# Designing a minibinder for methionine aminopeptidase

Let's begin with a tryptophan. It sits in a loop of our target, methionine aminopeptidase from Actinomycetes, near a strand that our 91-residue minibinder pairs with.

Here is the target: MITDGDIVNIDVTAYIGGVHGDTNATFPAGDVADEHRLLVDRTREATMRAINTVKPGRALSVIGRVIESYANRFGYNVVRDFTGHGIGTTFHNGLVVLHYDQPAVETIMQPGMTFTIEPMINLGALDYEIWDDGWTVVTKDRKWTAQFEHTLLVTDTGVEILTCL

And here is the starting binder: EPDTLTITVDAQKVDGEEPVETIRASLEVDLSGKDRVERLRVADNAETVERVEAVINEDVRDAFSLGIEIRVTPDPDDPNEFVVVVGAKKQ

This is the structural model for those sequences.
Amino acid sequence: MITDGDIVNIDVTAYIGGVHGDTNATFPAGDVADEHRLLVDRTREATMRAINTVKPGRALSVIGRVIESYANRFGYNVVRDFTGHGIGTTFHNGLVVLHYDQPAVETIMQPGMTFTIEPMINLGALDYEIWDDGWTVVTKDRKWTAQFEHTLLVTDTGVEILTCL
Amino acid sequence: EPDTLTITVDAQKVDGEEPVETIRASLEVDLSGKDRVERLRVADNAETVERVEAVINEDVRDAFSLGIEIRVTPDPDDPNEFVVVVGAKKQ
């Protein structure tokens, strides 16, 4: 049960007509320690900063550079093992959206591309373990993680957020 | 394979024996029939329940473009529960 002082992640996954949809967001429950509240606020801000870089003709790698640069300002670590991805009935040629700086990625954003931005940002180290249930992931240092996810469409002039109104 | 909606609520705990607590609901979606209903107790205070309700309603309504409506409302008989209703979206 959620109690005051927790941070809460909500994930909503839909599988309808053979198509996946997925969103998540993190928020503080009641009065949370400043350290944890800031992690949540700054993860949201990192996600929004990355979304605001999306436009046709821009390198896809700008997304990860912006997220990691912002997170590193506060001593956070961006999770590398989980990435954003292309959307639709098939991936757009195996499109992977990194949330950390990788200038070797040369992909250029084009109108009509659809993909997610979903950074997970750790207060502490990235090392994690998976519990006996096979699906619960916990950082080894037990420090907290926040995540936000949005699905985006690259338009002729910029970006549209498909998972928000 | 049925159409489905899964809502997962994870709390990273301030104290207690477990560092994470998970509450999960999965609902089959039938866009040709009656709404599907699930009841969830996620918190023991109305403010947190309202916040969960608001986040779900804001993040997933219309966003999927799948012709569904997700409604999260307080349970009239228990203010610490919320009711998730999934049905076909009206235009």

That tryptophan is the target's Trp144. The binder's first strand runs antiparallel to the target's Ile7 through Tyr15, with a binder helix lying alongside. Every structure and effect we discuss comes from computational prediction, and none is measured. Each step edits the best design so far, which we call the template.

## 1. L66I

Binder Leu66, in the helix, rests against the target's Ile16. We change it to isoleucine, and the predicted outcome is a steep decline in binding. No reliable pose emerges, so we have no new contacts to inspect. Isoleucine branches close to the backbone, which may suit this helical position poorly.

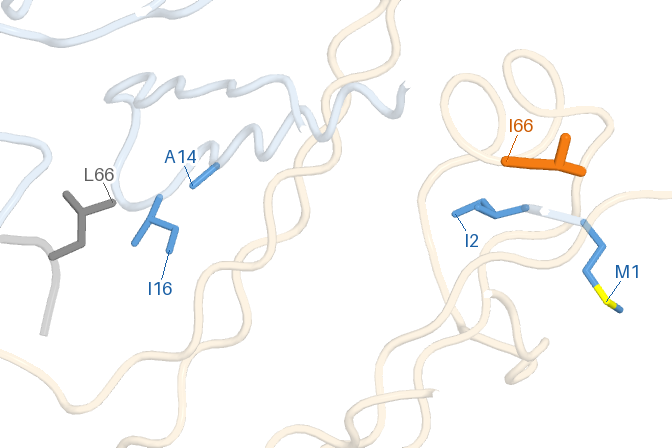
L66I, overlaid on the earlier pose near target Ala14 and Ile16, with the old side chain gray, the new one orange and target residues blue. Each close-up shows one of several predicted models, with close polar atoms joined by dashes; only those that persist from model to model count as bonds in the text.

## 2. V14A

Binder Val14, in a loop, touches the target's Gly5 and Trp144, and its backbone hydrogen-bonds to Asp6. V14A is expected to strengthen the complex, so it enters the template. Alanine gives up Trp144 but keeps the rest, while binder Val20 gains contact with target Thr136. Perhaps a smaller side chain lets the loop settle more comfortably.

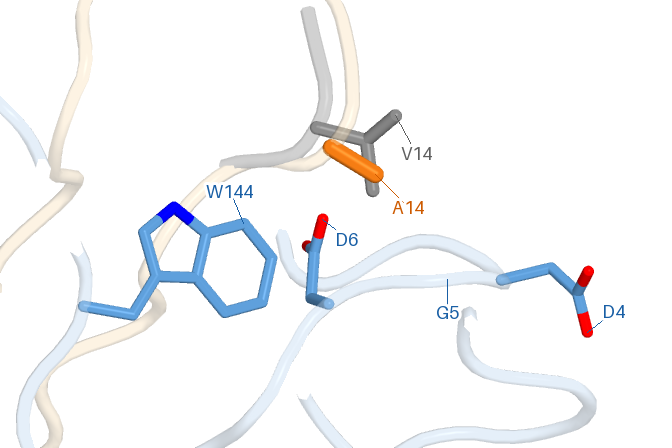
V14A beside target Gly5, Asp6 and Trp144.

## 3. D3I

Binder Asp3, just before the first strand, leans on the target's Ile16 and hydrogen-bonds to the backbone of Gly17. With D3I, affinity probably sinks below the template's. Isoleucine still touches Ile16, but a hydrocarbon side chain cannot make the hydrogen bond, which likely explains the loss. Binder Glu1 and Val29 also lose their target contacts.

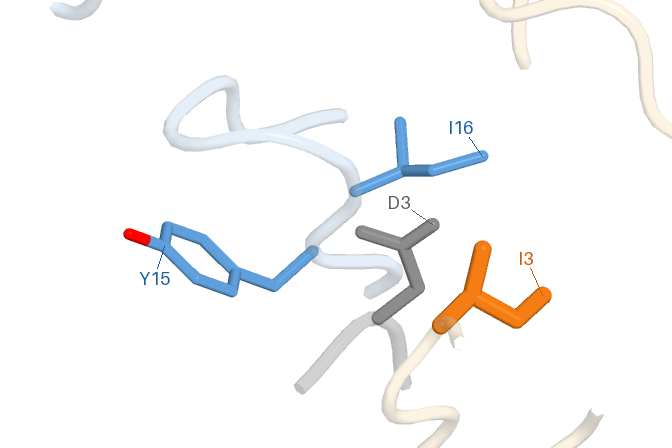
D3I near target Tyr15 and Ile16, with the old binder overlaid on the new pose.

## 4. E1Y/F64E

Binder Glu1, at the chain's tip, touches the target's Tyr15, and Phe64, in the helix, touches Gly21. With E1Y/F64E, the binder should bind less avidly than the template. The tyrosine only grazes Tyr15, and the glutamate finds no lasting partner. Putting a charge where an aromatic ring lay could be costly, but we cannot separate the two edits.

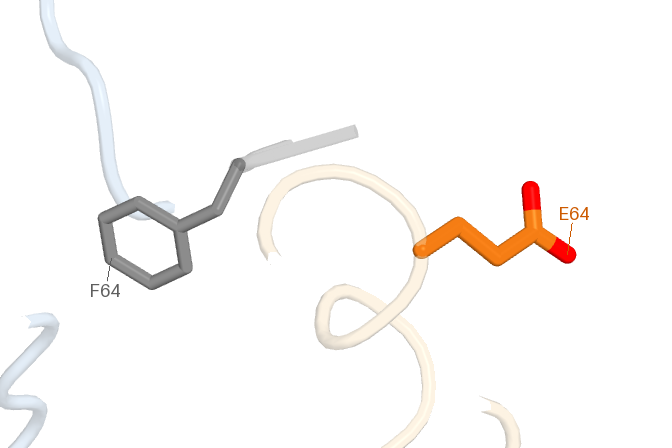
The F64E edit, with the old binder overlaid on the new pose and no target residue close enough to draw.

## 5. D10S

Binder Asp10, in the first strand, pairs backbone to backbone with the target's Asn9. Carrying D10S, the modelled complex appears about as stable as the template's, so we keep the template. Serine preserves the pairing, although binder Arg51 slips off target Phe27. The negative charge at position 10 seems dispensable.

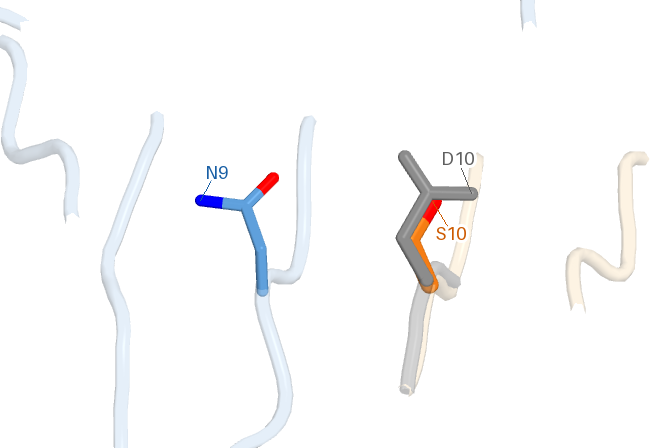
D10S opposite target Asn9.

## 6. T8N

Along the same strand, binder Thr8 pairs with the backbone of the target's Asp11. The predicted effect of T8N is unfavorable. The pairing survives, but binder Arg51 loses target Phe27 and binder Phe64 loses target Gly21. Threonine favors strands more than asparagine does, so the edit may loosen the structure supporting those contacts.

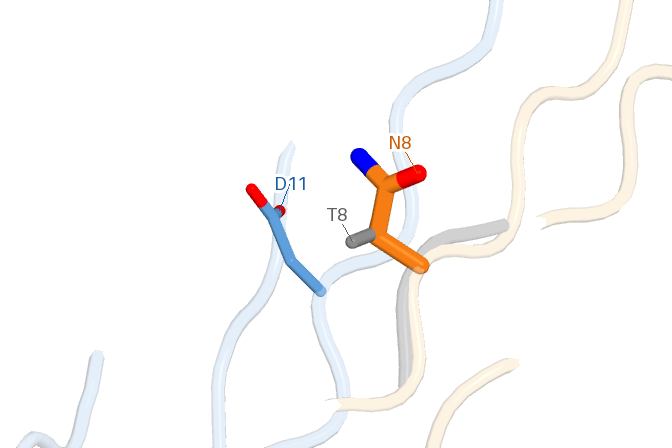
T8N opposite target Asp11.

## 7. E53A

Binder Glu53, in the helix, has no persistent contact with the target. We change it to alanine, and the predicted outcome is an improvement, so E53A joins the template. Alanine doesn't reach the target either. However, binder Val9 and Ala11 now meet target Ile2 and Asp6, respectively, while binder Val29 leaves target Ile16. Alanine may steady the helix, though the contacts don't establish a cause.

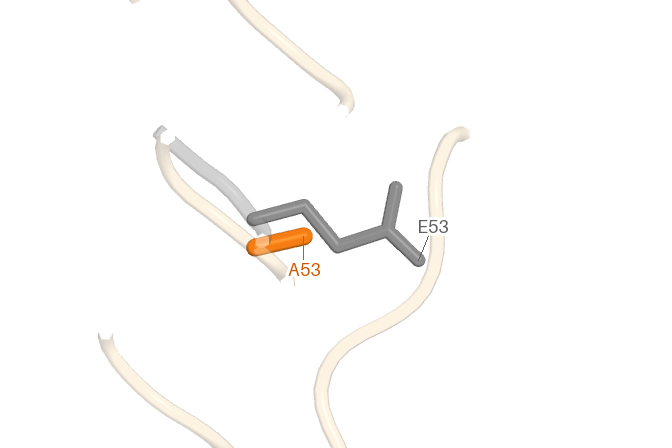
E53A, with no target residue near enough to show.

## 8. P19Y/N80G

Binder Pro19 nestles against the target's Trp131, Val138 and Arg142, while Asn80, in another binder loop, brushes target Met1. P19Y/N80G is expected to weaken the complex greatly. Tyrosine only skims Arg142, glycine holds no contact, and binder Val20 loses target Thr136. A compact, rigid proline plausibly fits this patch better, but the glycine could share the blame.

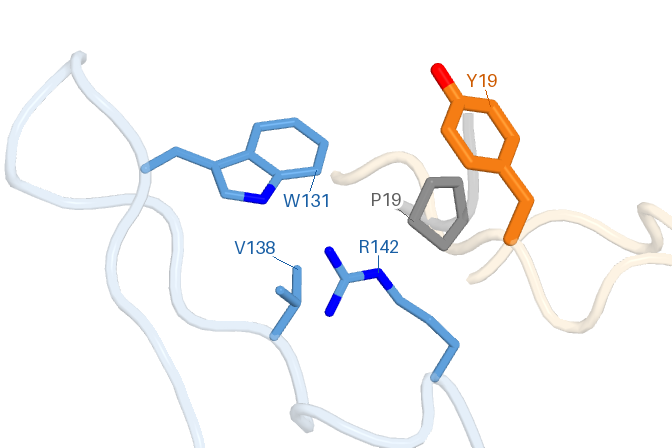
P19Y beside target Trp131, Val138 and Arg142.

## 9. D3N

We return to binder Asp3, which contacts the target's Ile16 and the Gly17 backbone. The D3N variant's affinity probably stays level with the template's, and the edit is set aside. Asparagine keeps both interactions. Together with the isoleucine result, this suggests that hydrogen bonding matters here more than charge.

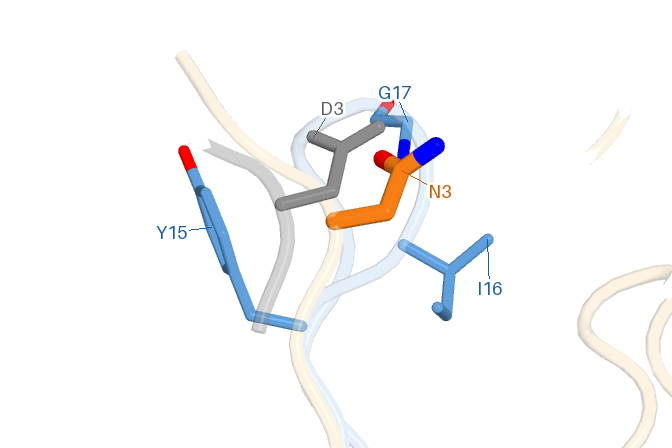
D3N beside target Tyr15, Ile16 and Gly17.

## 10. Q12G/F64L

Binder Gln12 pairs with the target's Ile7, touches Trp144 and hydrogen-bonds to the Thr145 backbone. In this template, binder Phe64 spreads across target Val12, Ala14 and Gly21 through Thr23. With Q12G/F64L, the binder should bind far less avidly, and it has no dependable pose. Glycine removes a side chain and makes the strand more flexible, while leucine covers less surface than phenylalanine. Either could be responsible.

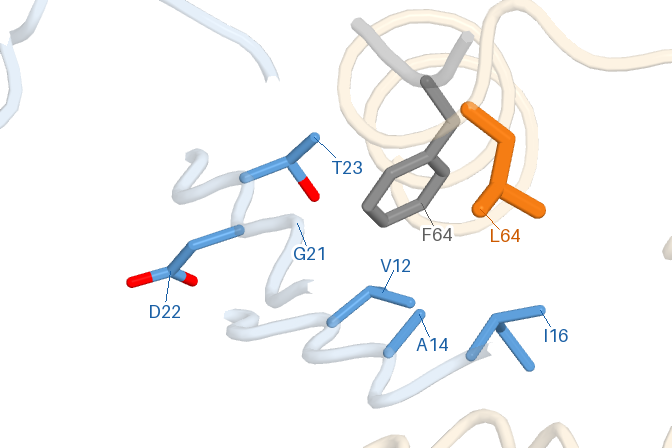
F64L, overlaid on the earlier pose near target Val12, Ala14, Gly21, Asp22 and Thr23.

## 11. L66P

Binder Leu66 now lies against both Ile16 and Val19 of the target. Carrying L66P, the modelled complex appears less stable than the template's. Proline makes no lasting contact, and nearby binder Phe64 loses target Val12 and Asp22. Like isoleucine, proline suits a helix less well than leucine, so this position may need both a greasy side chain and good helical geometry.

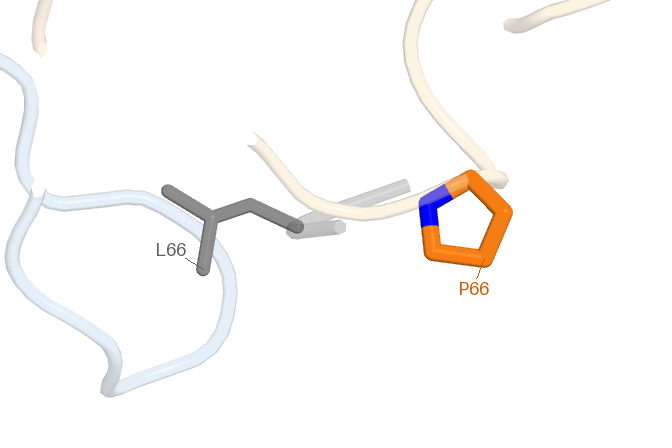
L66P, with the old binder overlaid on the new pose and no target residue within drawing range.

## 12. N45A

Binder Asn45, in the loop before the helix, has no stable target contact. The predicted effect of N45A is strongly unfavorable. Alanine makes no contact either, but the pose shifts, and binder Val42 loses its backbone pairing with target Ile2. New contacts with target Val12 and Ile16 don't make up for the shift. Asparagine may help shape the loop from within the binder.

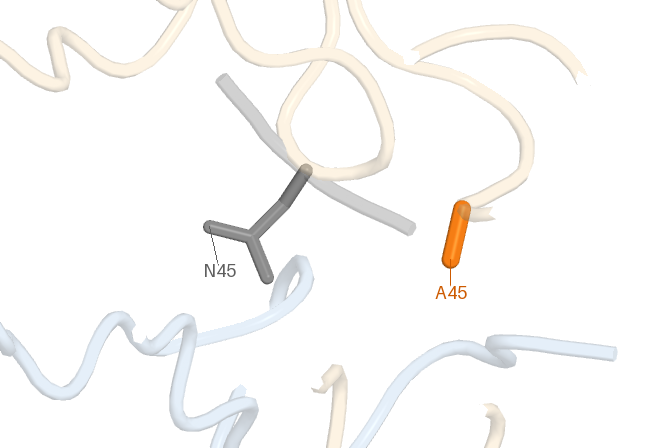
N45A, with the old binder overlaid on the new pose and no target residue close by.

## 13. A43K

In the same loop, binder Ala43 sits against the target's Ile2. We change it to lysine, and the predicted outcome is a sharp decline. Lysine doesn't hold that contact. Binder Ala11 trades target Asp6 for Ile2, and binder Lys13 loses its hydrogen bond to target Thr3. A long, charged side chain probably fits badly beside this hydrophobic residue.

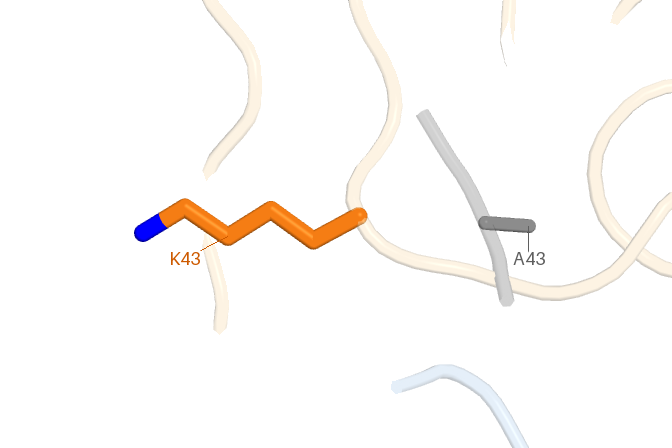
A43K, with the old binder overlaid on the new pose and no target residue near enough to draw.

## 14. D3N/D10Q

Binder Asp3 contacts the target's Ile16 and Gly17, and binder Asp10 pairs with target Asn9. D3N/D10Q is expected to strengthen the complex, and both edits enter the template. Both new residues keep the old contacts, and binder Val29 returns to target Ile16. Since D3N alone was neutral, the gain likely comes from Gln10 or from the combination. Serine also removed the charge at position 10 without benefit, so glutamine's length or better strand propensity may matter.

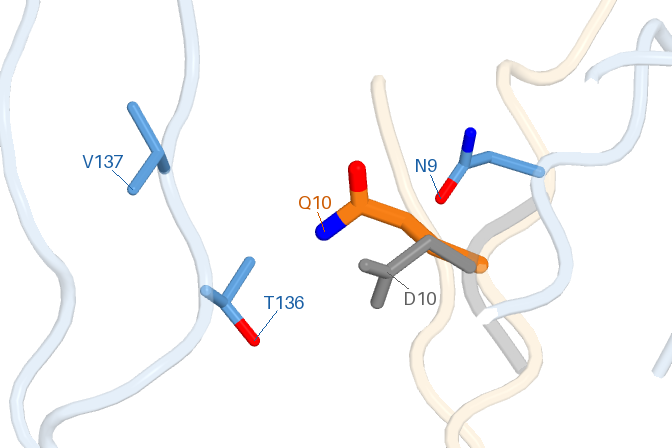
D10Q near target Asn9, Thr136 and Val137.

## 15. R51L

Binder Arg51, in the helix, only lightly touches the target's Phe27 and Pro28. With R51L, affinity probably falls far below the template's. Leucine keeps no hold on the target, the pose moves, and binder Val9, Ala11 and Val29 lose their contacts. Such a faint original contact doesn't explain so large an effect.

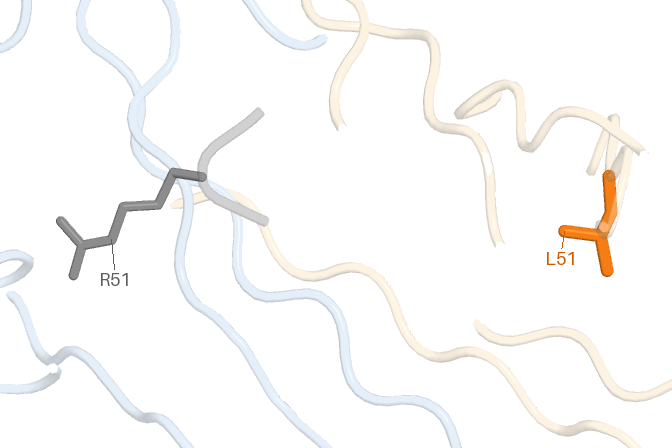
R51L, with the old binder overlaid on the new pose and no target residue in range.

## 16. D44N

Binder Asp44, in the loop before the helix, touches the target's Met1 and Thr3 and pairs with the backbone of Ile2. With D44N, the binder should bind about as avidly as the template, which we retain. Asparagine preserves all these contacts, suggesting that shape and backbone matter more than charge here.

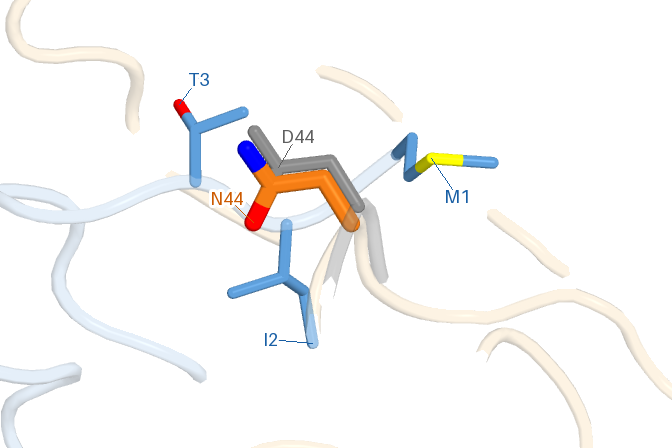
D44N beside target Met1, Ile2 and Thr3.

## What this target wants

The best design carries D3N/D10Q/V14A/E53A and is predicted to bind far better than the starting binder, with a confidently modelled interface.

Here is its sequence: EPNTLTITVQAQKADGEEPVETIRASLEVDLSGKDRVERLRVADNAETVERVAAVINEDVRDAFSLGIEIRVTPDPDDPNEFVVVVGAKKQ

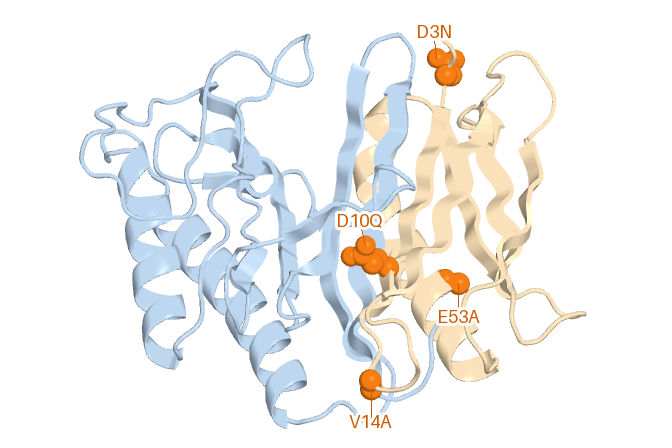
The final complex, with the target pale blue, the binder pale orange and the changed side chains as orange spheres.

The predictions favor a well-formed binder strand along the target's Ile7 through Tyr15, with threonine at binder position 8 and glutamine at 10, the latter tested only alongside Asn3. Position 3 does best with a polar side chain that can bond to target Gly17. Binder Gln12 reaches our tryptophan, Trp144, while position 14 does better with a small alanine that leaves it alone.

Around that strand, the predictions favor leucine at binder position 66 against target Ile16 and Val19, and alanine at 43 against target Ile2. Binder position 44 accepts aspartate or asparagine, and 53 prefers alanine to glutamate. Binder Gln12, Pro19 and Phe64 look worth keeping, though each was changed only in a double edit, and Phe64 shows no steady contact in the final model.

Finally, the predictions argue against isoleucine or proline at binder position 66, a greasy side chain at 3 and a long, charged one at 43. They also favor leaving binder Asn45 and Arg51 in place: both have little or no contact with the target, yet replacing either moves the whole pose.